The surface that this binder covers has two parts: an exposed helix near the target's C-terminus, where tryptophan and leucine side chains lie among charged ones, and a neighboring stretch of β-sheet with its adjoining loops. The target is an RNase H family protein from an uncultured Acetatifactor species, and the binder is a 94-residue helical minibinder. Every structure and effect described here is predicted, and none rests on a measurement.

Target sequence: MKAVSIYIDTSIKGPRRRDGACQYILSYHAANGKVADMGGRILREGATENQLALLGLEGALKHLREPCALCLYLECRHVASAIKGKWYEDWRYGGWMTAKGRPVSHAETWQSVAALLAAHEMEVRLEQEHPYREWLKLELWRRRKEEGF

Starting binder: MSSSSRSRRKRTPAEEELYRLLKRATAGLTIGERGEVYKAVLENPDALGIDREVLEPVVEDLLEEDREEFQRRFAPDDDEDGEAARRFRRALSQ

Backbone model:
Amino acid sequence: MKAVSIYIDTSIKGPRRRDGACQYILSYHAANGKVADMGGRILREGATENQLALLGLEGALKHLREPCALCLYLECRHVASAIKGKWYEDWRYGGWMTAKGRPVSHAETWQSVAALLAAHEMEVRLEQEHPYREWLKLELWRRRKEEGF
Amino acid sequence: MSSSSRSRRKRTPAEEELYRLLKRATAGLTIGERGEVYKAVLENPDALGIDREVLEPVVEDLLEEDREEFQRRFAPDDDEDGEAARRFRRALSQ
């Protein structure tokens, strides 16, 4: 299995809805010692932090066409917990409903992310230092000023 | 907006001097290392004798150039068949 790191950050922190963005980076350390990386950005009107984190994961995972050993660097506590604790597997078997019988928030995006994650092994790192962390923070700050969010 | 590629912001003389300094300081660094340099100067501009009003626009210019420099490795949208995505998958396949 190839070892791939995925780094996600979002312009929204906390529970309020607003227009926002997520950014993601994938990196792969090849056997020849070189680093291959790529990234992307997704904008969403009226988003939550959780939704942006999921969109970032979805966007990154879509670029993988084979099973990988993933290291997921996340800044969103709820999404990190749901993946680390495999809550999304319970939601999948329960038809994407909470214990109270309500749809899981962002169920459609969770469904897509869960399907993409199924091929991979993963480790989740929440709010940990990594090579792109400050650059992602600054780039999201810059885009907030330019885009008015 | 894409119009930024059609309009070039003119830097003041003070901004140009700082821009050249930071370009030299970040020469040969990875994108992550550059981010650490930008953070360090943004946190302590007074110790460097730099007006924050001069510093912020220069950092914004550098961040845009970083994105453009790494454009072939950063897909700006969800294009799964774009050049950046194909290069990454090719590297993964060896």
């Amino acid at each position: 299995m190839k070892a791939v790191s995925i780094y996600i950050d979002t312009s929204i922190k906390g529970p309020r809805r607003r227009d926002g963005a997520c950014q993601y980076i994938l990196s792969y350390h090849a056997a020849n010692g070189k680093v291959a990386d790529m990234g992307g950005r997704i904008l969403r009107e009226g988003a939550t932090e959780n939704q942006l984190a999921l969109l970032g994961l979805e966007g990154a995972l879509k670029h993988l066409r084979e099973p990988c050993a993933l290291c997921l660097y996340l800044e969103c506590r709820h999404v990190a917990s749901a993946i680390k604790g495999k809550w999304y597997e319970d939601w999948r078997y329960g038809g994407w409903m909470t214990a109270k019988g309500r749809p899981v928030s962002h169920a459609e995006t969770w469904q897509s992310v869960a399907a993409l994650l199924a091929a991979h092994e993963m480790e989740v790192r929440l709010e940990q230092e990594h090579p792109y962390r400050e650059w992602l923070k600054l780039e999201l700050w810059r885009r907030r000023k330019e885009e008015g969010f | 907006m894409s119009s930024s590629s059609r309009s070039r912001r003119k830097r003041t003389p003070a901004e140009e001097e700082l821009y050249r300094l930071l370009k030299r300081a970040t020469a040969g660094l990875t994108i992550g290392e550059r981010g650490e340099v930008y953070k360090a100067v943004l946190e302590n501009p007074d110790a460097l004798g730099i007006d924050r009003e001069v510093l912020e626009p220069v950092v914004e210019d550098l961040l845009e150039e970083d994105r453009e420099e790494f454009q072939r490795r950063f897909a700006p949208d969800d294009d799964e068949d774009g050049e950046a995505a194909r290069r990454f998958r090719r590297a993964l396949s060896q």

At the start, binder helices 2 and 3 lie against the target helix that bears Glu134, Trp135, Leu138, Trp141 and Arg142. The binder then passes the target strand at Gly39, and its helix 4 sets Phe88 on the sheet. Each variant is made from the best binder so far, called the parent sequence, and compared with it.

## Variant 1: position 75

Think of alanine 75 to glycine as a neutral mutation for predicted binding. This binder loop residue trades a backbone hydrogen bond with target Gly39 for one with target Arg41, while binder Phe74 gains contact with target Asp37 and Met38. Backbone pairing needs no side chain, which may explain why the methyl group is dispensable. The starting sequence remains the parent.

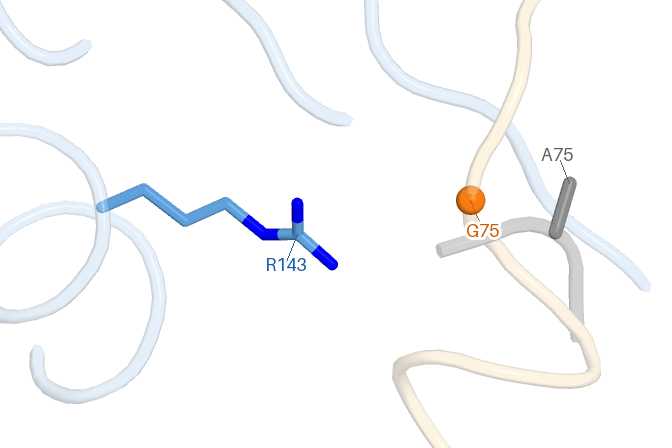
Alanine 75 to glycine near target Arg143, with the parent laid onto the new pose, the old residue in gray, the new in orange and the target in blue. Dashes in these pictures mark polar contacts in a single prediction; a bond that most other predictions lack is treated as absent in the text.

## Variant 2: position 78

As far as predicted binding goes, aspartate 78 to glutamate is neutral. Neither acid makes lasting contact with the target from this loop position, so the extra methylene appears to have nothing to reach. The mutation is not kept.

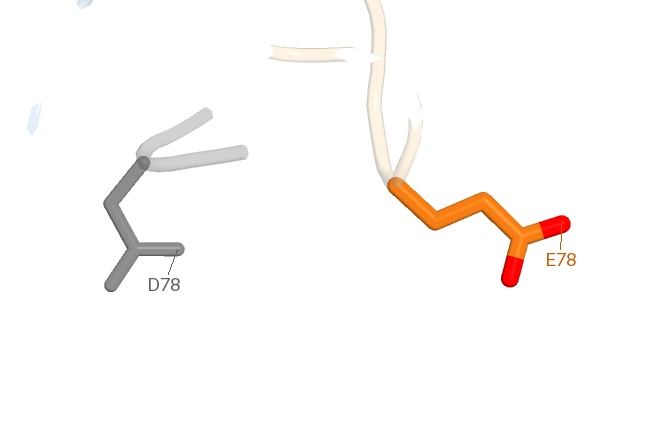
Aspartate 78 to glutamate in superposition, with no target residue near enough to draw.

## Variant 3: position 42

Leucine 42 to methionine, set against the parent sequence, is computed to be equivalent. From helix 2, the leucine only grazes target Leu138, and the methionine finds no regular partner. Around target Trp135, binder Arg67 and Phe70 take over from Leu63 and Asp66, apparently an even exchange. Leucine stays.

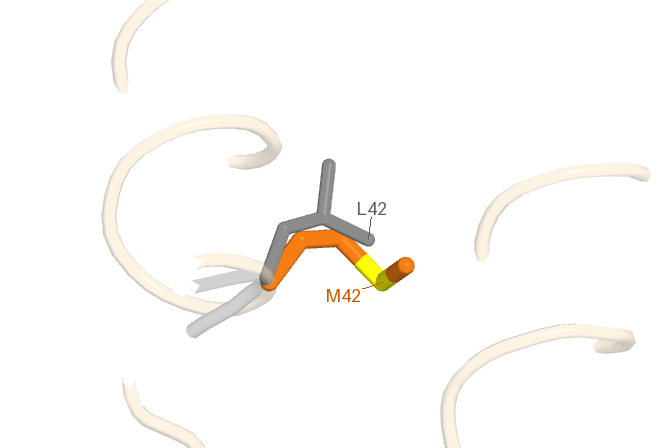
Leucine 42 to methionine in superposition, with no target residue within drawing range.

## Variant 4: positions 35, 67 and 75

On this prediction, glycine 35 to alanine, arginine 67 to serine and alanine 75 to glycine would together make binding much stronger. In helix 2, Ala35 rests against target Glu134 and Trp135, which glycine scarcely reaches. In helix 3, Arg67 holds a positive charge near target Arg142 and Arg143, whereas Ser67 removes that charge and hydrogen-bonds to target Glu139. Binder Gly75 has no persistent contact here.

Since the mutation at 75 is neutral alone, closer packing at 35 and relief of repulsion at 67 are the likelier causes, though their shares cannot be separated. All three mutations enter the parent sequence.

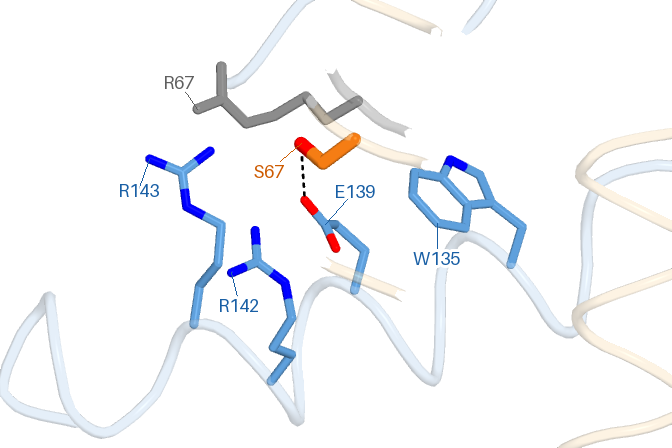
Arginine 67 to serine beside target Trp135, Glu139, Arg142 and Arg143.

## Variant 5: position 60

Think of glutamate 60 to methionine as a predicted upgrade to binding. The glutamate, in helix 3, lies against target Trp141, and methionine extends that contact to target Arg142, Lys145 and Glu146. Long charged side chains have hydrocarbon stems, which probably makes this patch hospitable to a flexible nonpolar group. Binder Glu56 also gains a salt bridge to target Lys145, while binder Asp77 lets go of target Arg41 and Arg143. Met60 is carried forward.

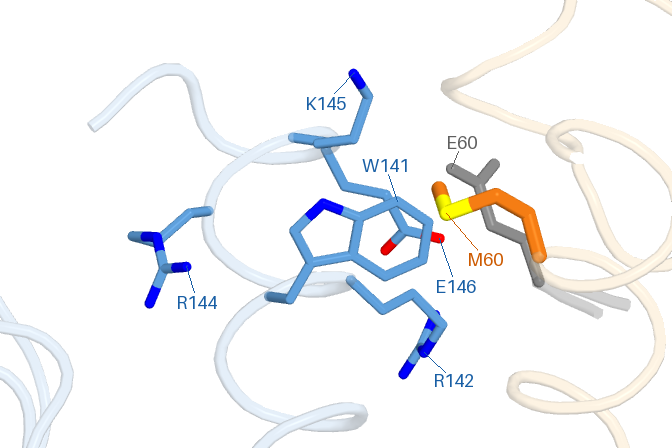
Glutamate 60 to methionine among target Trp141, Arg142, Lys145 and Glu146.

## Variant 6: position 35

As far as predicted binding goes, alanine 35 to valine is severely detrimental. Valine keeps contact with target Trp135 but not Glu134, and the binder shifts. Binder Glu36 and Lys39 lose, respectively, their packing and salt bridge with target Glu134, and binder Ile31 leaves target Tyr132. New polar contacts from helix 3 do not compensate. The branched side chain seems too large for the gap between the helices, and alanine stays.

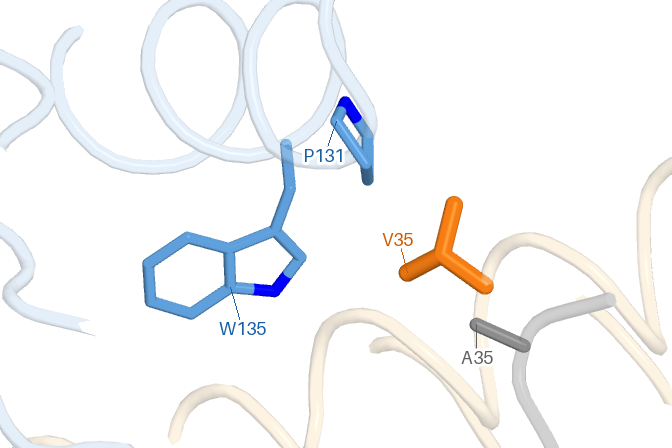
Alanine 35 to valine in superposition, beside target Pro131 and Trp135.

## Variant 7: position 77

Aspartate 77 to glutamate versus the parent sequence: equivalent in the model. The aspartate in this loop merely brushes target Arg41, and the longer glutamate holds no lasting contact, so little seems to be at stake. The parent is unchanged.

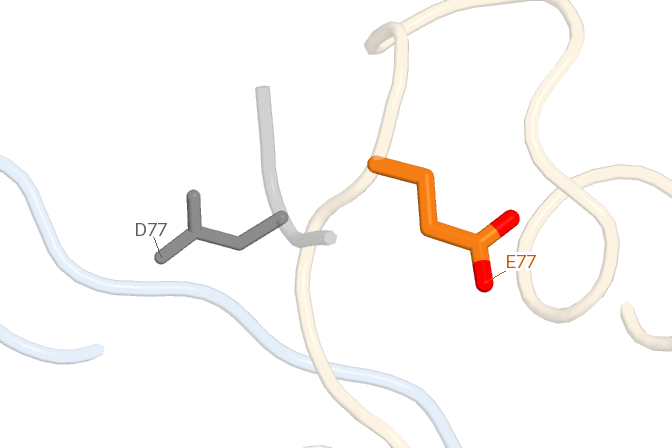
Aspartate 77 to glutamate in superposition, with no target residue close enough to show.

## Variant 8: position 35

On this prediction, alanine 35 to phenylalanine would make binding far weaker. The ring still touches target Glu134 and Trp135, but the binder is displaced. Its Thr30 and Ile31 now meet the target strand at Asp37, while contacts from binder Ile31, Glu36 and Glu56 to target Tyr132, Glu134 and Trp141, respectively, disappear. As with valine, added bulk appears to lever the helices out of place. The parent keeps alanine.

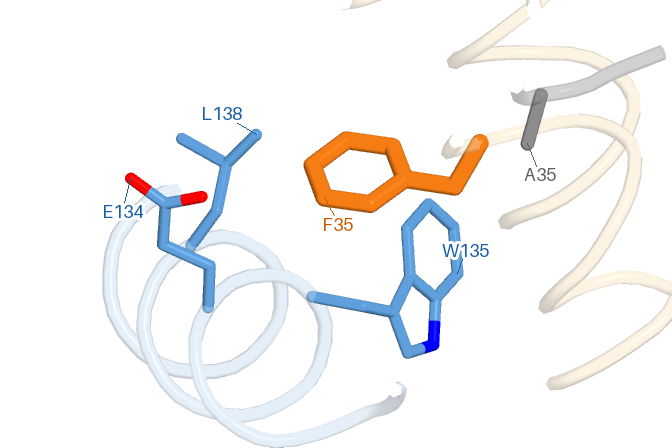
Alanine 35 to phenylalanine in superposition, with target Glu134, Trp135 and Leu138.

## Variant 9: position 88

Think of phenylalanine 88 to tyrosine as neutral for modelled binding. From helix 4, either ring covers target Leu26, Tyr28, Ala36, Asp37 and Met38, although tyrosine misses target Leu64. The hydroxyl gains no hydrogen bond to the target, suggesting that the sheet recognizes the ring itself. Phenylalanine is retained.

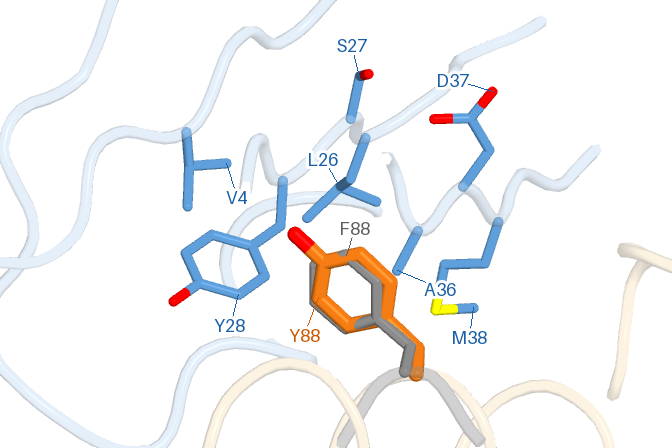
Phenylalanine 88 to tyrosine over target Leu26, Tyr28, Ala36, Asp37 and Met38.

## Variant 10: position 64

As far as binding the target goes, glutamate 64 to glutamine is predicted to be neutral. Both side chains reach from helix 3 to lie against target Arg142. The amide removes a negative charge near target Glu146, but that repulsion seems to cost little. The parent keeps glutamate.

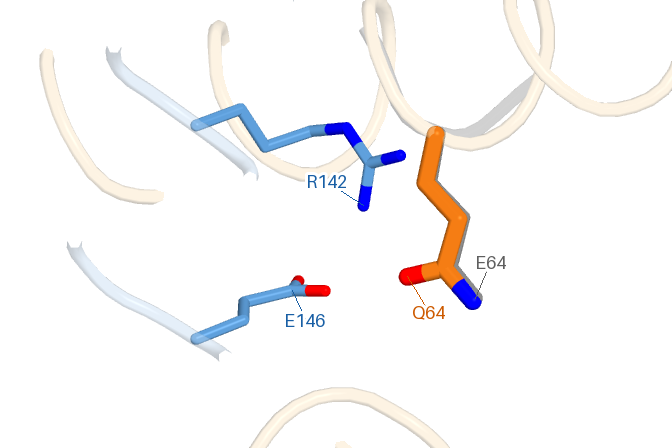
Glutamate 64 to glutamine beside target Arg142 and Glu146.

## Variant 11: positions 6, 64 and 92

Arginine 6 to asparagine, glutamate 64 to valine and leucine 92 to tyrosine versus the parent sequence: much weaker, by prediction. Loop position 6 has no regular target partner in either form, and Val64 still meets target Arg142. In helix 4, Tyr92 keeps leucine's contacts with target Lys2 and Tyr28, adds target Leu64, Arg65 and Cys68, and hydrogen-bonds to the backbone of target Arg65 and Glu66.

These gains do not explain the result. Binder Leu63 and Asp66 both lose contact with target Trp135, which may matter more, but no single mutation can be blamed. None is kept.

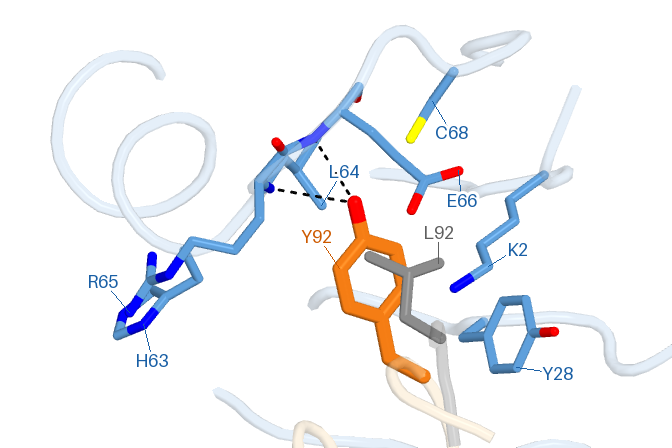
Leucine 92 to tyrosine among target Lys2, Tyr28, Leu64, Arg65, Glu66 and Cys68.

## Variant 12: positions 38, 39 and 89

On this prediction, tyrosine 38 to phenylalanine, lysine 39 to leucine and arginine 89 to tyrosine would leave binding about the same. In helix 2, either ring at 38 only skims target Leu138. Leu39 gives up the salt bridge to target Glu134 but spreads across Glu134, Lys137 and Leu138. In helix 4, Tyr89 removes a positive charge beside target Arg65 and hydrogen-bonds to target His63. Meanwhile, binder Phe74 and Ala85 part from target Met38. Gains and losses may cancel, and the parent stands.

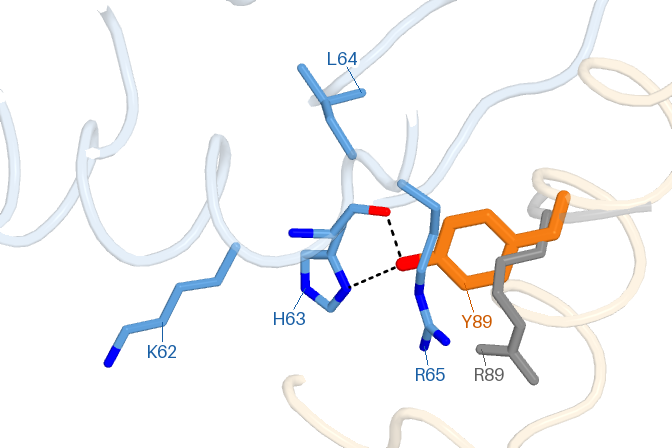
Arginine 89 to tyrosine beside target Lys62, His63, Leu64 and Arg65.

## Variant 13: position 93

Think of serine 93 to aspartate as neutral for computed binding. At the end of helix 4, serine lies just within reach of target Lys2 and Glu66. Aspartate brings a like charge toward that glutamate, perhaps tolerated because water screens charges at the rim of an interface. Serine stays.

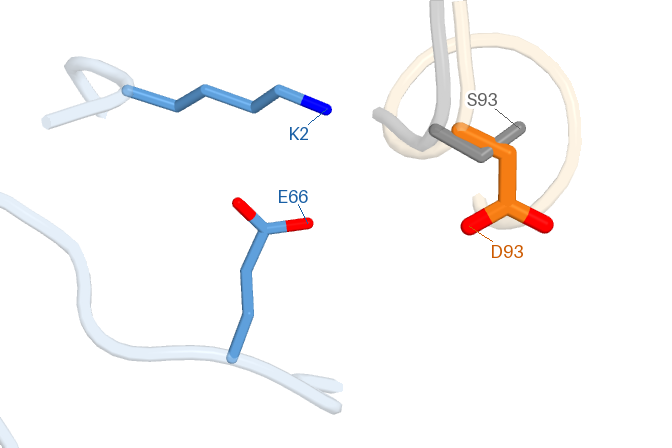
Serine 93 to aspartate near target Lys2 and Glu66.

## Variant 14: position 39

As far as predicted binding goes, lysine 39 to tyrosine is beneficial. The salt bridge to target Glu134 gives way to a ring lying across target Glu134, Lys137 and Leu138. The gain comes even though binder Ile31 loses target Tyr132 and binder Glu36 sits near the like charge of target Glu134.

Leucine reaches the same residues in variant 12 without a net gain. The broader ring may fit better, or the accompanying mutations there may mask a benefit. Tyr39 joins the parent sequence.

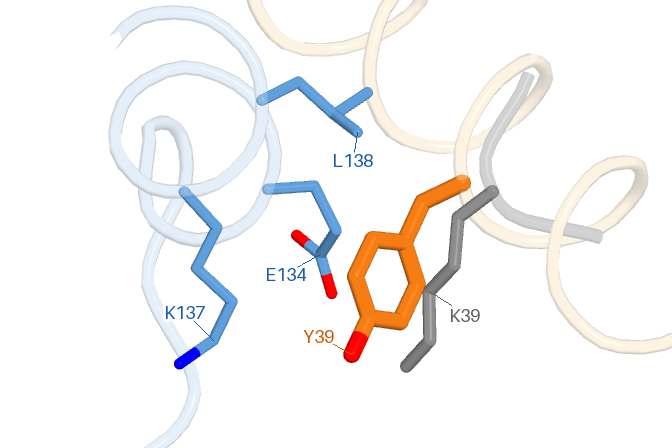
Lysine 39 to tyrosine against target Glu134, Lys137 and Leu138.

## Variant 15: positions 36, 76 and 85

Glutamate 36 to arginine, proline 76 to tyrosine and alanine 85 to serine versus the parent sequence: stronger in the model. In helix 2, Arg36 turns a like-charge pairing with target Glu134 into a salt bridge and hydrogen-bonds to the backbone of target His130. In the loop, where proline makes only glancing contact, Tyr76 lies over target Gln23, Gly39, Gly40 and Arg41, with hydrogen bonds to Gln23 and the Gly40 backbone. Glycines leave a strand's face open, which plausibly suits a flat ring.

In helix 4, Ser85 exchanges alanine's contact with target Met38 for a hydrogen bond to target His63. Binder Phe70 moves onto target Met38 and Tyr132, and binder Gly75 replaces Phe74 in backbone pairing with target Gly39. Any of the mutations could contribute, and all are carried forward.

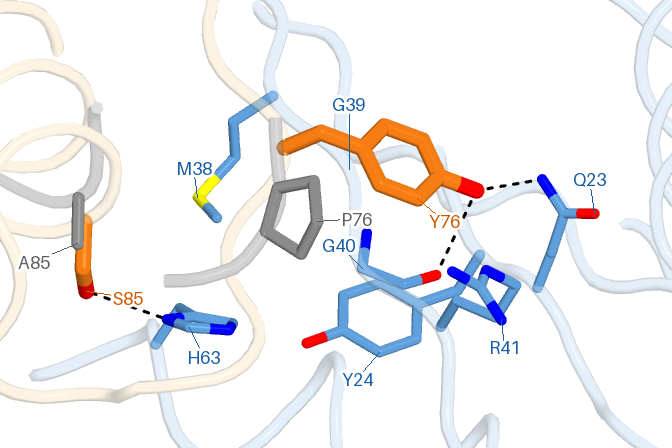
Proline 76 to tyrosine and alanine 85 to serine, with target Gln23, Met38, Gly39, Gly40, Arg41 and His63.

## Variant 16: positions 31, 35 and 80

On this prediction, isoleucine 31 to glutamine, alanine 35 to lysine and glutamate 80 to lysine would make binding far weaker. In helix 2, Gln31 keeps little of isoleucine's contact with target Trp135, and Lys35 meets target Trp135 and Leu138 but no longer Glu134. In the loop, Lys80 replaces a salt bridge to target Arg65 with a like charge. Binder Arg36 also loses its hydrogen bond to target His130. Crowding at 35 would agree with the earlier variants, but each mutation is a plausible cause. None is kept.

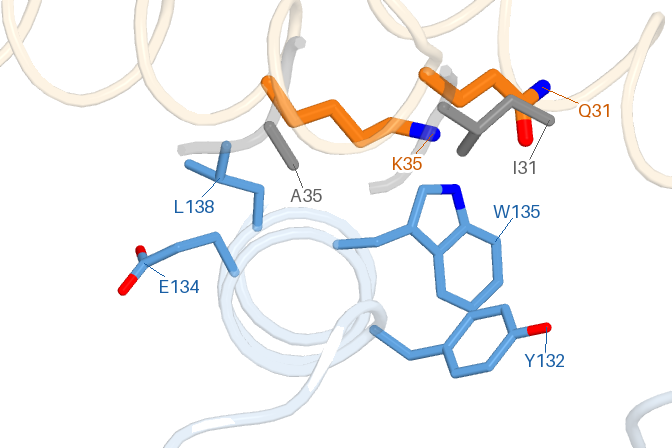
Alanine 35 to lysine and isoleucine 31 to glutamine, beside target Tyr132, Glu134, Trp135 and Leu138.

## What the target favors

The best design overall is variant 15, which also carries the mutations of variants 4, 5 and 14. It is predicted to bind far better than the starting binder, and its interface is modelled with confidence.

Final binder: MSSSSRSRRKRTPAEEELYRLLKRATAGLTIGERARVYYAVLENPDALGIDREVLEPVVMDLLEEDSEEFQRRFGYDDDEDGEASRRFRRALSQ

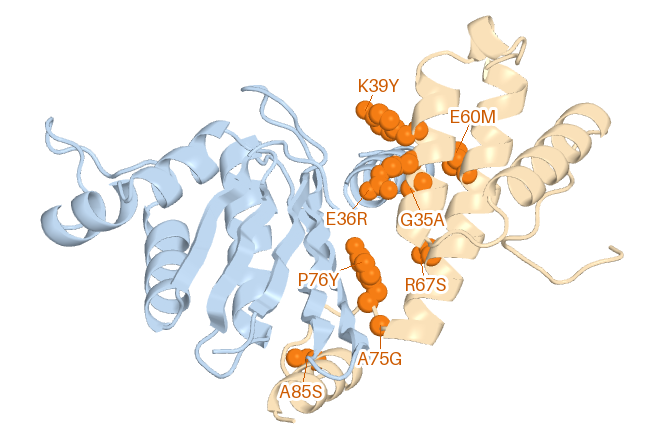
The whole final complex, with the target in pale blue, the binder in pale orange and the side chains that differ from the start as orange spheres.

Along the target helix, the predictions favor a small residue at binder position 35, with alanine in the best design, and broad packing nearby from an aromatic at 39 and a flexible nonpolar chain at 60. Binder Ile31, Leu63 and Asp66 help cover target Trp135. Arginine at 36, opposite target Glu134, and a small polar residue at 67, near the target's arginines, are also favored, though both are tested only in combination.

Across the sheet and its loops, the favored binder has an aromatic ring at 88, leucine at 92, backbone pairing with target Gly39 and acids at 80 and 81 facing target Arg65. Tyrosine at 76 and serine at 85 add hydrogen bonds, again as part of a group.

The predictions argue most clearly against bulk at 35, and more tentatively against uncovering target Trp135 or placing a positive charge at binder position 80. Conservative changes at the margins bring no predicted gain, and extra contacts at one residue are no guarantee of a better interface overall.